Designing a nanobody against a bacterial Ig-like domain

The target is an Ig-like domain-containing protein from Gammaproteobacteria.

Target sequence: MNNHATRYGLWVLALSALSQPAQASTWQICRMDVRITEVVKRPYPQLQAQILKITPASATVECPEVGTTLTFTPETTDYQAPLPRRQWPGKGQSVRVDYRYLDGICKGDGNDYACRIKHYPLVDR

Starting nanobody: QVQLVETGGGLVQPGGSLRLSCTASGFTLSKRTTTWYRQAPGKQRELVAVIYRRRNATNYTDSVRGRFTISRDNTKNMVYLQMNSLKPEDTAVYYCNVRFLDSWGQGTQVTVSS

Structure prediction before any mutation:
């Protein structure tokens, strides 16, 4: 016997319990053209790059400043996995990163703190 | 140079109210996500409230929700923290900051004591 009422009931109760919640976070996306300046090896491999150009995905998105040094682990275009090391760009190369982040409030040791989920997918131009 | 200035702190009895103000020199706050933090002596700085650039959406740490209100006045280039029903545990130096800024102002002292 299929139980559609249970699924609908749970959804309705959840929606009713959430009247006027805090606004949900929306992904902030900054398309960045960067030049690789170094491969940092310690404490673990990362790229350093200088930001050459920034294009926010919308007028309300806040992004880092041009000229800022970025340190990151590059990811696949779908940001599901780190890019394999043999596919990393080298020093002097320019690449495009669709930097995406969500800011939130995290809890730890009795204090709330600002936290960020962030991804650095390399993308084609 | 860019600077943030916090004002409006003071000594207040439990249950009292204060309004803190955040202003900036060298840039405008009107299009910046702005966060109030506080730091008690010997403790790490903690988040209190945030007002986002987009549509003045807000969020709060649980300990102040319903008592504190963050707001923005773009015509005066100001962000405020209205603090009501103050408690001794709200005693701290209060700071404002904006997204991607590396520097801090002097802060403003709030003391809640009998």
């Amino acid at each position: 016997m299929n139980n559609h009422a249970t699924r609908y009931g749970l959804w309705v109760l959840a929606l009713s319990a959430l009247s006027q919640p805090a606004q949900a976070s929306t992904w902030q996306i900054c398309r960045m053209d960067v030049r690789i300046t170094e491969v940092v090896k310690r404490p673990y491999p990362q790229l350093q790059a200088q930001i050459l150009k920034i294009t926010p995905a919308s007028a309300t998105v806040e992004c880092p400043e041009v000229g800022t040094t970025l340190t990151f682990t590059p990811e696949t275009t779908d940001y599901q996995a780190p890019l394999p090391r043999r596919q990393w760009p080298g020093k002097g190369q320019s690449v495009r990163v669709d930097y995406r982040y969500l800011d939130g409030i995290c809890k730890g040791d009795g204090n709330d703190y600002a936290c960020r989920i962030k991804h650095y997918p390399l993308v084609d131009r | 140079q860019v600077q943030l200035v916090e004002t409006g702190g003071g000594l207040v009895q439990p249950g009292g109210s204060l309004r803190l103000s955040c202003t900036a020199s060298g840039f405008t706050l009107s299009k910046r996500t702005t966060t109030w933090y506080r730091q008690a002596p010997g403790k790490q700085r903690e988040l209190v409230a945030v007002i986002y650039r987009r549509r003045n959406a807000t969020n709060y740490t649980d300990s102040v929700r319903g008592r504190f209100t963050i707001s923005r006045d773009n015509t005066k280039n100001m962000v405020y923290l209205q603090m009501n029903s103050l408690k001794p545990e709200d005693t701290a130096v209060y700071y404002c900051n904006v997204r991607f800024l590396d520097s801090w102002g002097q802060g403003t002292q709030v003391t809640v004591s009998s």

The target site joins a loop, Ala59 to Glu65, with strand residues including Tyr99, Tyr101, Asp103, Ile105, Asp112 and Arg116. Numbering is sequential along each chain, rather than by an antibody scheme. All structures and binding changes here are computed, and none has been checked by experiment. Each step makes substitutions in the current lead, initially the starting nanobody.

Step 1. What do R32W, R53T, N59L and R99F do together?

Prediction: They are strongly deleterious, and no reliable complex emerges. In the current lead, Arg32 (CDR1) and Arg99 (CDR3) form salt bridges with target Glu62, and Arg99 also pairs with target Asp103. In CDR2, Arg53 hydrogen-bonds to the target's Ala59 backbone and Asn59 touches its Ile105. Removing positive charge beside an acidic patch is a likely cause.

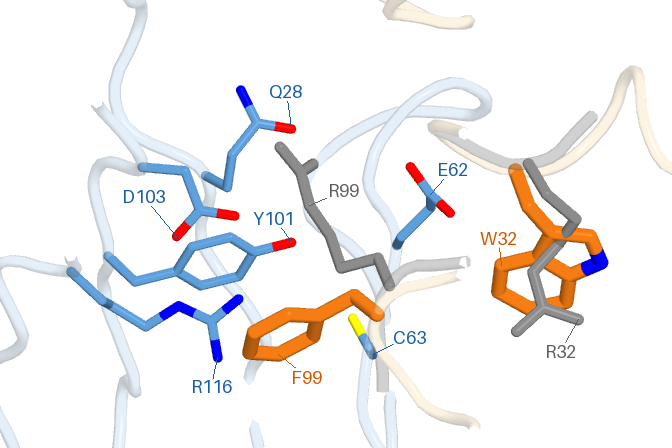
R99F and R32W overlaid on the lead's pose near target Glu62 and Asp103, with old side chains gray, new ones orange and target residues blue. Dashes in these pictures mark polar contacts in a single prediction; the text goes by what most predictions agree on, which may be fewer bonds.

Step 2. How does the pair T33I and N59T fare?

Prediction: It impairs binding severely, leaving the pose uncertain. Binder Thr33, in CDR1, hydrogen-bonds to target Glu62 through both backbone and side chain. Isoleucine lacks the hydroxyl, which may explain the loss, although N59T also alters the contact with target Ile105.

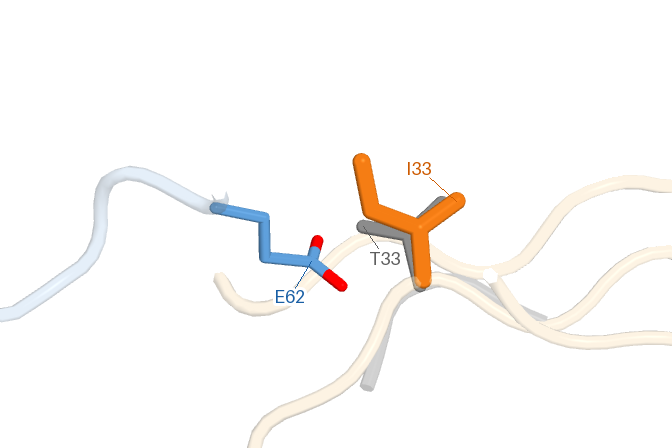
T33I overlaid on the lead's pose beside target Glu62.

Step 3. What follows from R32K, Y52Q, N59K and R99P?

Prediction: Binding is greatly impaired, with no dependable pose. Lysine keeps the charge at binder position 32, and Tyr52 in CDR2 has no stable contact to lose. R99P is a stronger suspect, since proline cannot pair with target Glu62 or Asp103 and constrains the backbone.

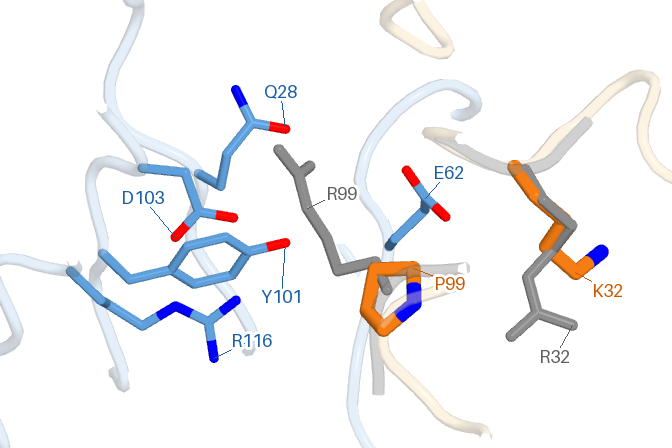
R99P and R32K overlaid on the lead's pose near target Glu62 and Asp103.

Step 4. What happens with R53P and R54I in CDR2?

Prediction: The pair is highly deleterious, and the binder cannot be placed reliably. Both arginines rest against target Thr60, and Arg53 also reaches the target's Glu62 and Ala59 backbone. The shorter, nonpolar replacements may fit this loop poorly or reshape CDR2.

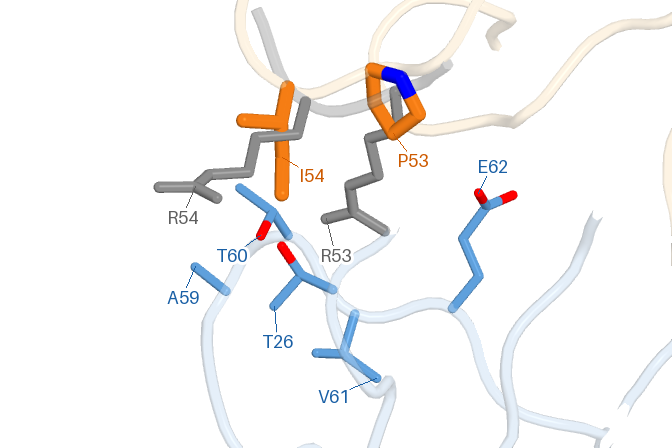
R53P and R54I overlaid on the lead's pose along target Ala59 to Glu62.

Step 5. What is the effect of Y52Q with F100L?

Prediction: Binding suffers heavily, and no clear pose remains. Binder Phe100, in CDR3, nestles among target Glu62, Cys63, Pro64, Tyr99, Tyr101 and Arg116. Leucine is hydrophobic but lacks the flat ring that seems to suit this pocket. Y52Q could also contribute.

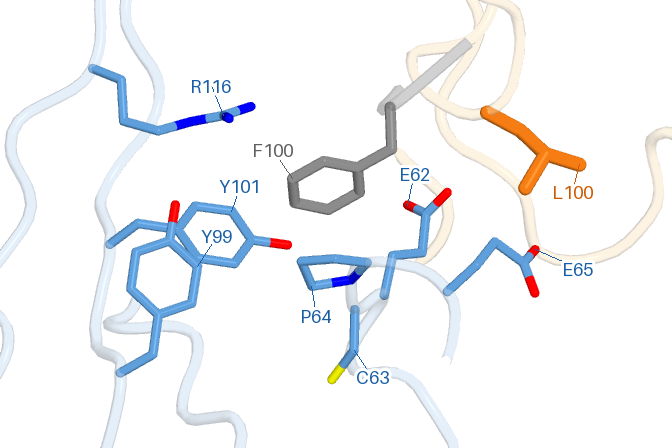
F100L overlaid on the lead's pose among target Pro64, Tyr99 and Tyr101.

Step 6. Where do R53N and R99K take the design?

Prediction: They are strongly deleterious, giving no trustworthy complex. Lysine retains the charge of binder Arg99 but lacks the forked guanidinium group that can span target Glu62 and Asp103. Shape may therefore matter, though R53N also shortens a side chain lying along the target loop.

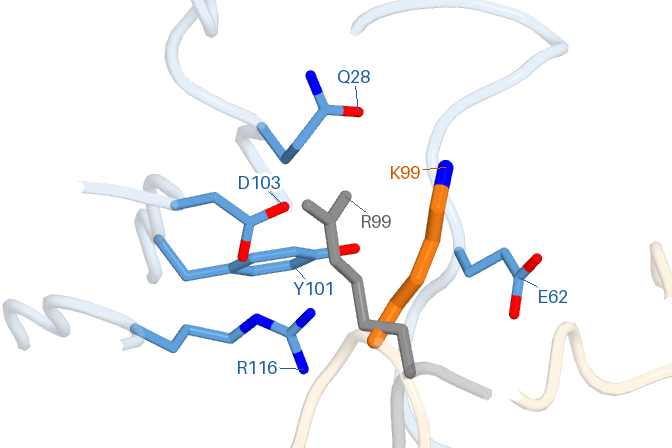
R99K near target Glu62 and Asp103.

Step 7. How do T58I, N59R, R99I and F100Y affect the design?

Prediction: They impair binding sharply, and the pose is unresolved. Binder Thr58, in CDR2, has no lasting contact. The other substitutions put a charge by target Ile105, remove the Arg99 salt bridges and add a hydroxyl to the pocket-filling ring. Their effects cannot be separated.

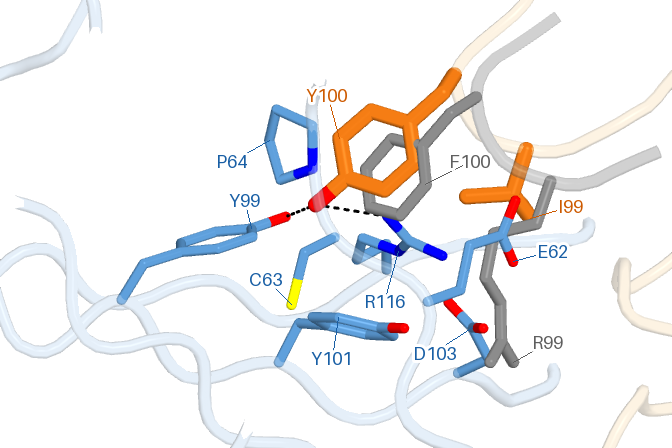
F100Y and R99I near target Glu62, Tyr101 and Asp103.

Step 8. What about R99L with F100N?

Prediction: This is deleterious, though less so than the preceding steps, and again yields no reliable pose. Leucine cannot pair with the target's acids, and asparagine offers little surface to its Pro64 and tyrosines. The contacts do not explain why the penalty is smaller.

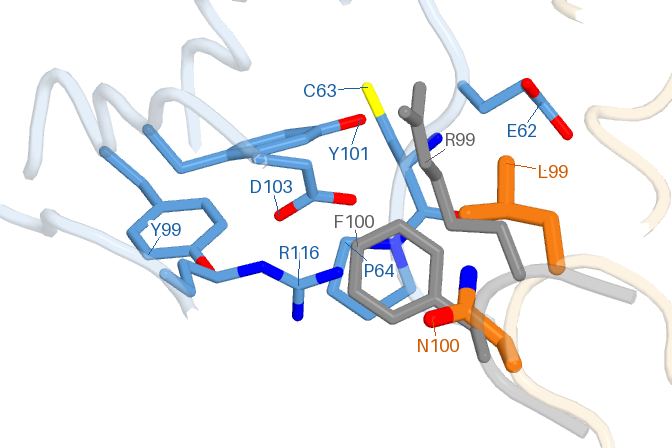
F100N and R99L overlaid on the lead's pose near target Pro64, Tyr101 and Asp103.

Step 9. What do T33E and F100H bring?

Prediction: Binding is severely impaired, with no convincing placement. T33E puts a negative charge where threonine hydrogen-bonds to target Glu62, inviting repulsion. Histidine keeps a ring at binder position 100, but a smaller, more polar one.

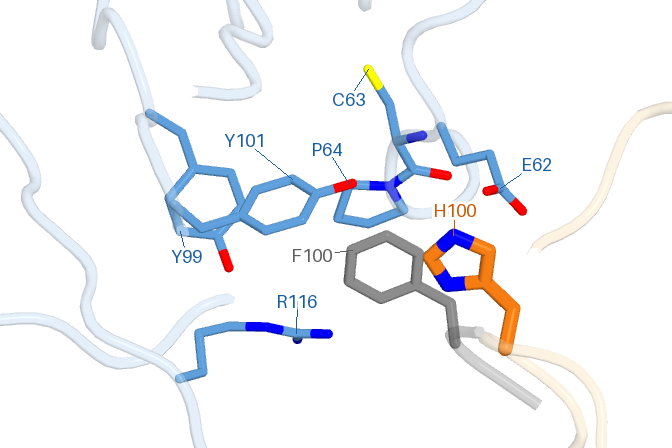
F100H overlaid on the lead's pose among target Pro64, Tyr99 and Tyr101.

Step 10. What results from F27N and R54K?

Prediction: The pair is beneficial and becomes the current lead. Binder position 27, in CDR1, has no stable target contact before or after. Lys54 stays positive but only grazes target Thr60, which arginine rested against. These contacts do not account for the gain.

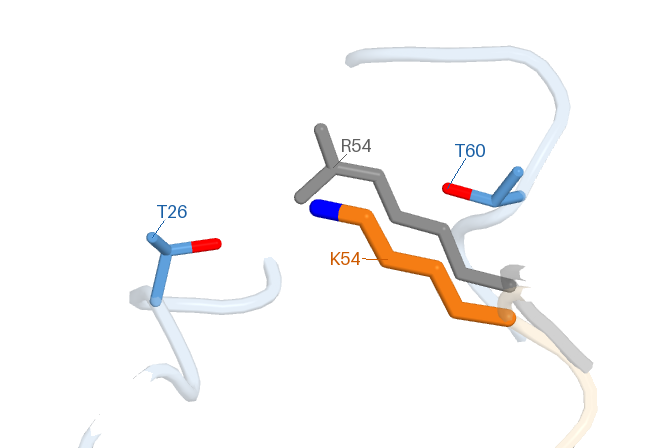
R54K near target Thr26 and Thr60.

Step 11. How do R32S, T33A, R99N and F100Y fare?

Prediction: They are highly deleterious, and the pose becomes uncertain. Binder Arg32 now only brushes target Glu62, so the likelier costs are losing the Thr33 hydroxyl and the Arg99 charge, both directed at that glutamate. The effect of F100Y again cannot be isolated.

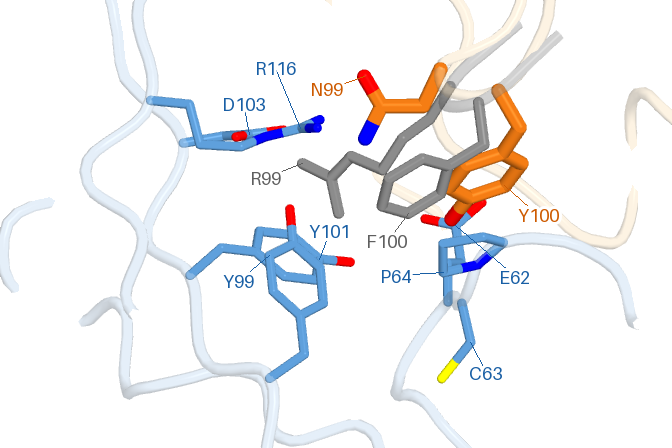
F100Y and R99N overlaid on the lead's pose near target Glu62, Tyr101 and Asp103.

Step 12. What happens with R53F, N59W, L101S and D102N?

Prediction: They improve binding, and all are carried forward. Binder Phe53 gives up arginine's hydrogen bonds to the target's Ala59 and Thr60 backbone but still lies against its Glu62. Trp59 covers target Asp112 as well as Ile105, while the CDR3 residues 101 and 102 stay clear of the target.

Elsewhere, binder Arg32 gains a hydrogen bond to the target's Cys63 backbone, and framework Leu47 settles against target Asp112. Binder Asp62 loses its salt bridge to target Lys107, and Arg99 leaves target Tyr101. Broader aromatic packing may outweigh these losses, but no substitution can be credited alone.

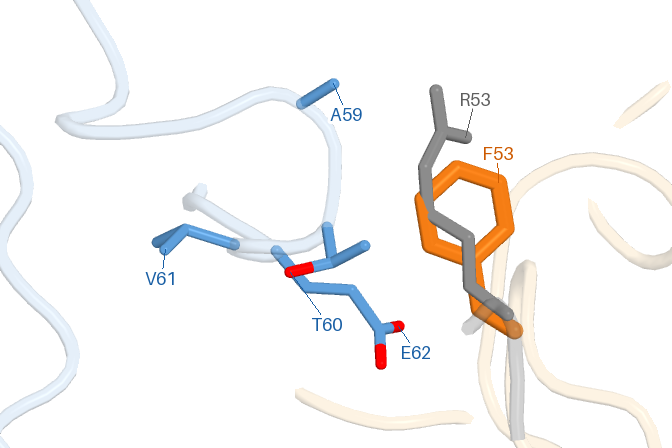
R53F beside target Ala59 to Glu62.

Step 13. What is the effect of K31E in CDR1 with R55G in CDR2?

Prediction: It is beneficial, and this variant becomes the current lead. Binder Lys31 only skims target Glu62, and neither new residue makes a lasting contact. However, binder Phe53 now meets target Val61, and Lys54 hydrogen-bonds to the target's Ala59 backbone, while Arg32 loses its bond to target Cys63. Glycine's flexibility may let CDR2 settle closer.

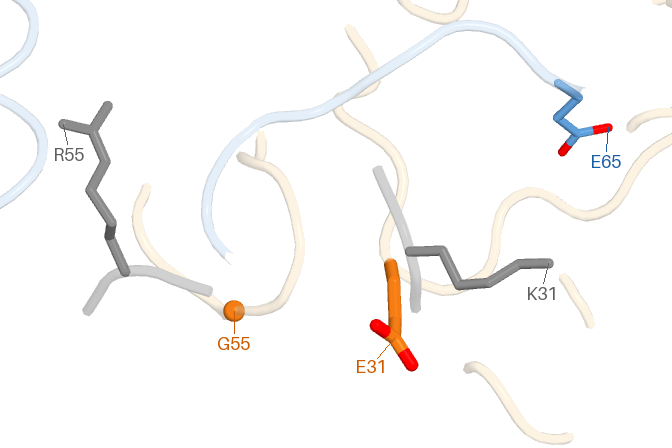
K31E and R55G, shown with target Glu65.

Step 14. What do N27Y and K54N do?

Prediction: They impair binding greatly. Binder position 27 just grazes target Glu65 either way. Asn54 loses lysine's hydrogen bond to the target's Ala59 backbone, perhaps because it is too short, and Arg99 loses its packing against target Asp103. Restoring an aromatic residue at binder position 27 may also contribute.

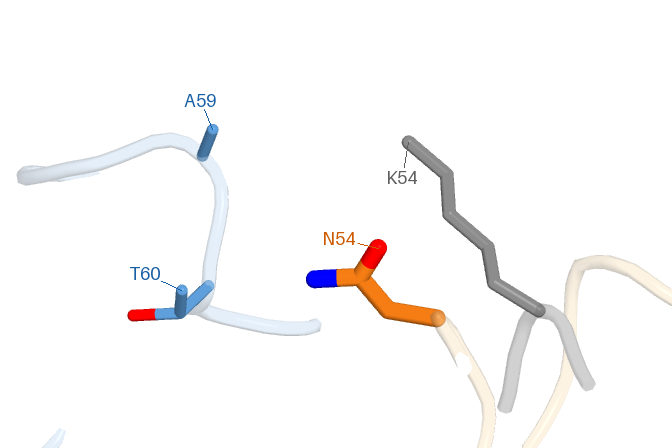
K54N beside target Ala59 and Thr60.

Step 15. How does Y52V with F53T fare?

Prediction: It is strongly deleterious, leaving no dependable pose. Binder Phe53 lies across target Thr60, Val61 and Glu62, while Tyr52 makes slight contact with target Ile105. Small, branched replacements probably cover too little surface or disturb CDR2.

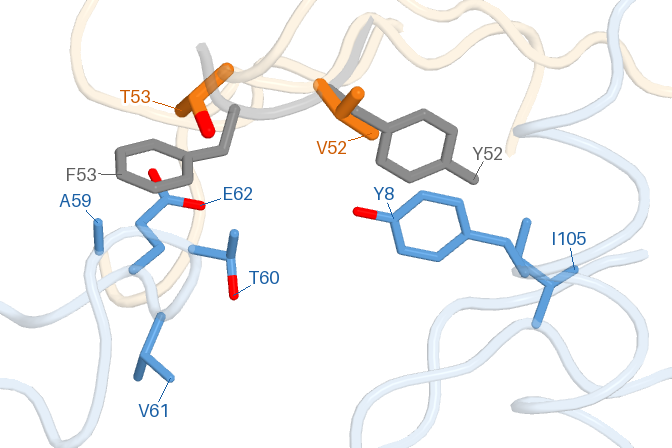
F53T and Y52V overlaid on the lead's pose near target Thr60 to Glu62 and Ile105.

Step 16. What follows from W59Y and F100S?

Prediction: Binding drops steeply, and the binder has no settled position. Tyrosine offers less surface than tryptophan to target Ile105 and Asp112. Serine would leave the pocket by target Pro64 largely empty, probably the greater cost.

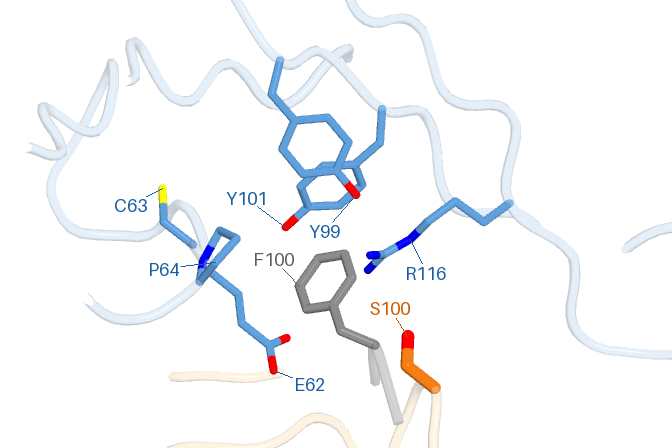
F100S among target Pro64, Tyr99 and Tyr101.

Step 17. What do R32L, T33Y, Y52H and F53N do together?

Prediction: They are highly deleterious, with no reliable complex. Leucine cannot keep the salt bridge that binder Arg32 now makes with target Glu65. Tyrosine may crowd target Glu62 where Thr33 fits, and asparagine lacks the broad face that Phe53 presents to the target loop.

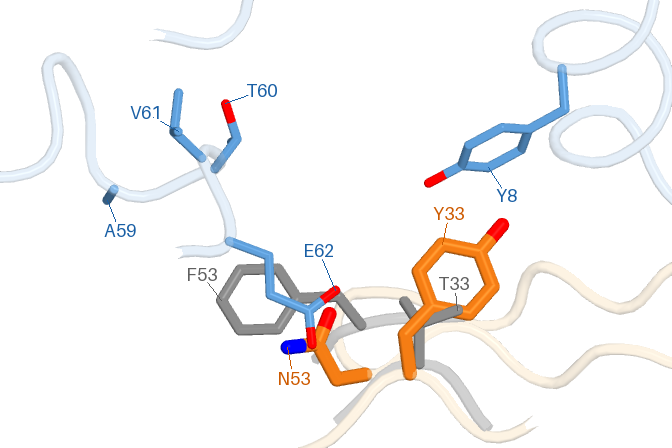
T33Y and F53N overlaid on the lead's pose along target Ala59 to Glu62.

The best design is the lead from step 13, carrying F27N, K31E, R53F, R54K, R55G, N59W, L101S and D102N. It is predicted to bind far better than the starting nanobody, with a confidently modelled interface.

Final nanobody: QVQLVETGGGLVQPGGSLRLSCTASGNTLSERTTTWYRQAPGKQRELVAVIYFKGNATWYTDSVRGRFTISRDNTKNMVYLQMNSLKPEDTAVYYCNVRFSNSWGQGTQVTVSS

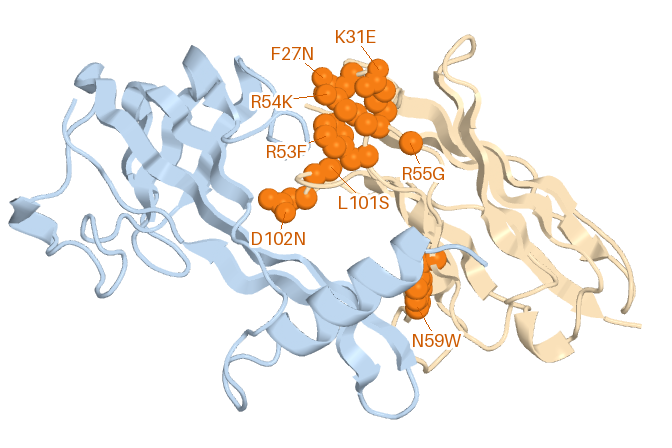
The final complex, with the target pale blue, the binder pale orange and side chains that differ from the start as orange spheres.

The predictions favor a binder that meets the target's acids with Arg99 (at Glu62 and Asp103), the small hydroxyl-bearing Thr33 (at Glu62) and Arg32 (at Glu65). They favor Phe100 in the pocket lined by target Pro64, Tyr99 and Tyr101. Along target Ala59 to Glu62, they favor a large side chain at binder position 53, here phenylalanine, and a long, positive one at 54, here lysine. Around target Ile105 and Asp112, they favor a broad Trp59, supported by the framework's hydrophobic Leu47 and hydrogen-bonding Thr61.

The predictions argue against replacing binder Thr33, Arg99 or Phe100, even conservatively, and against short side chains at 53 and 54. Because every substitution is tested alongside others, these preferences are inferences from combinations.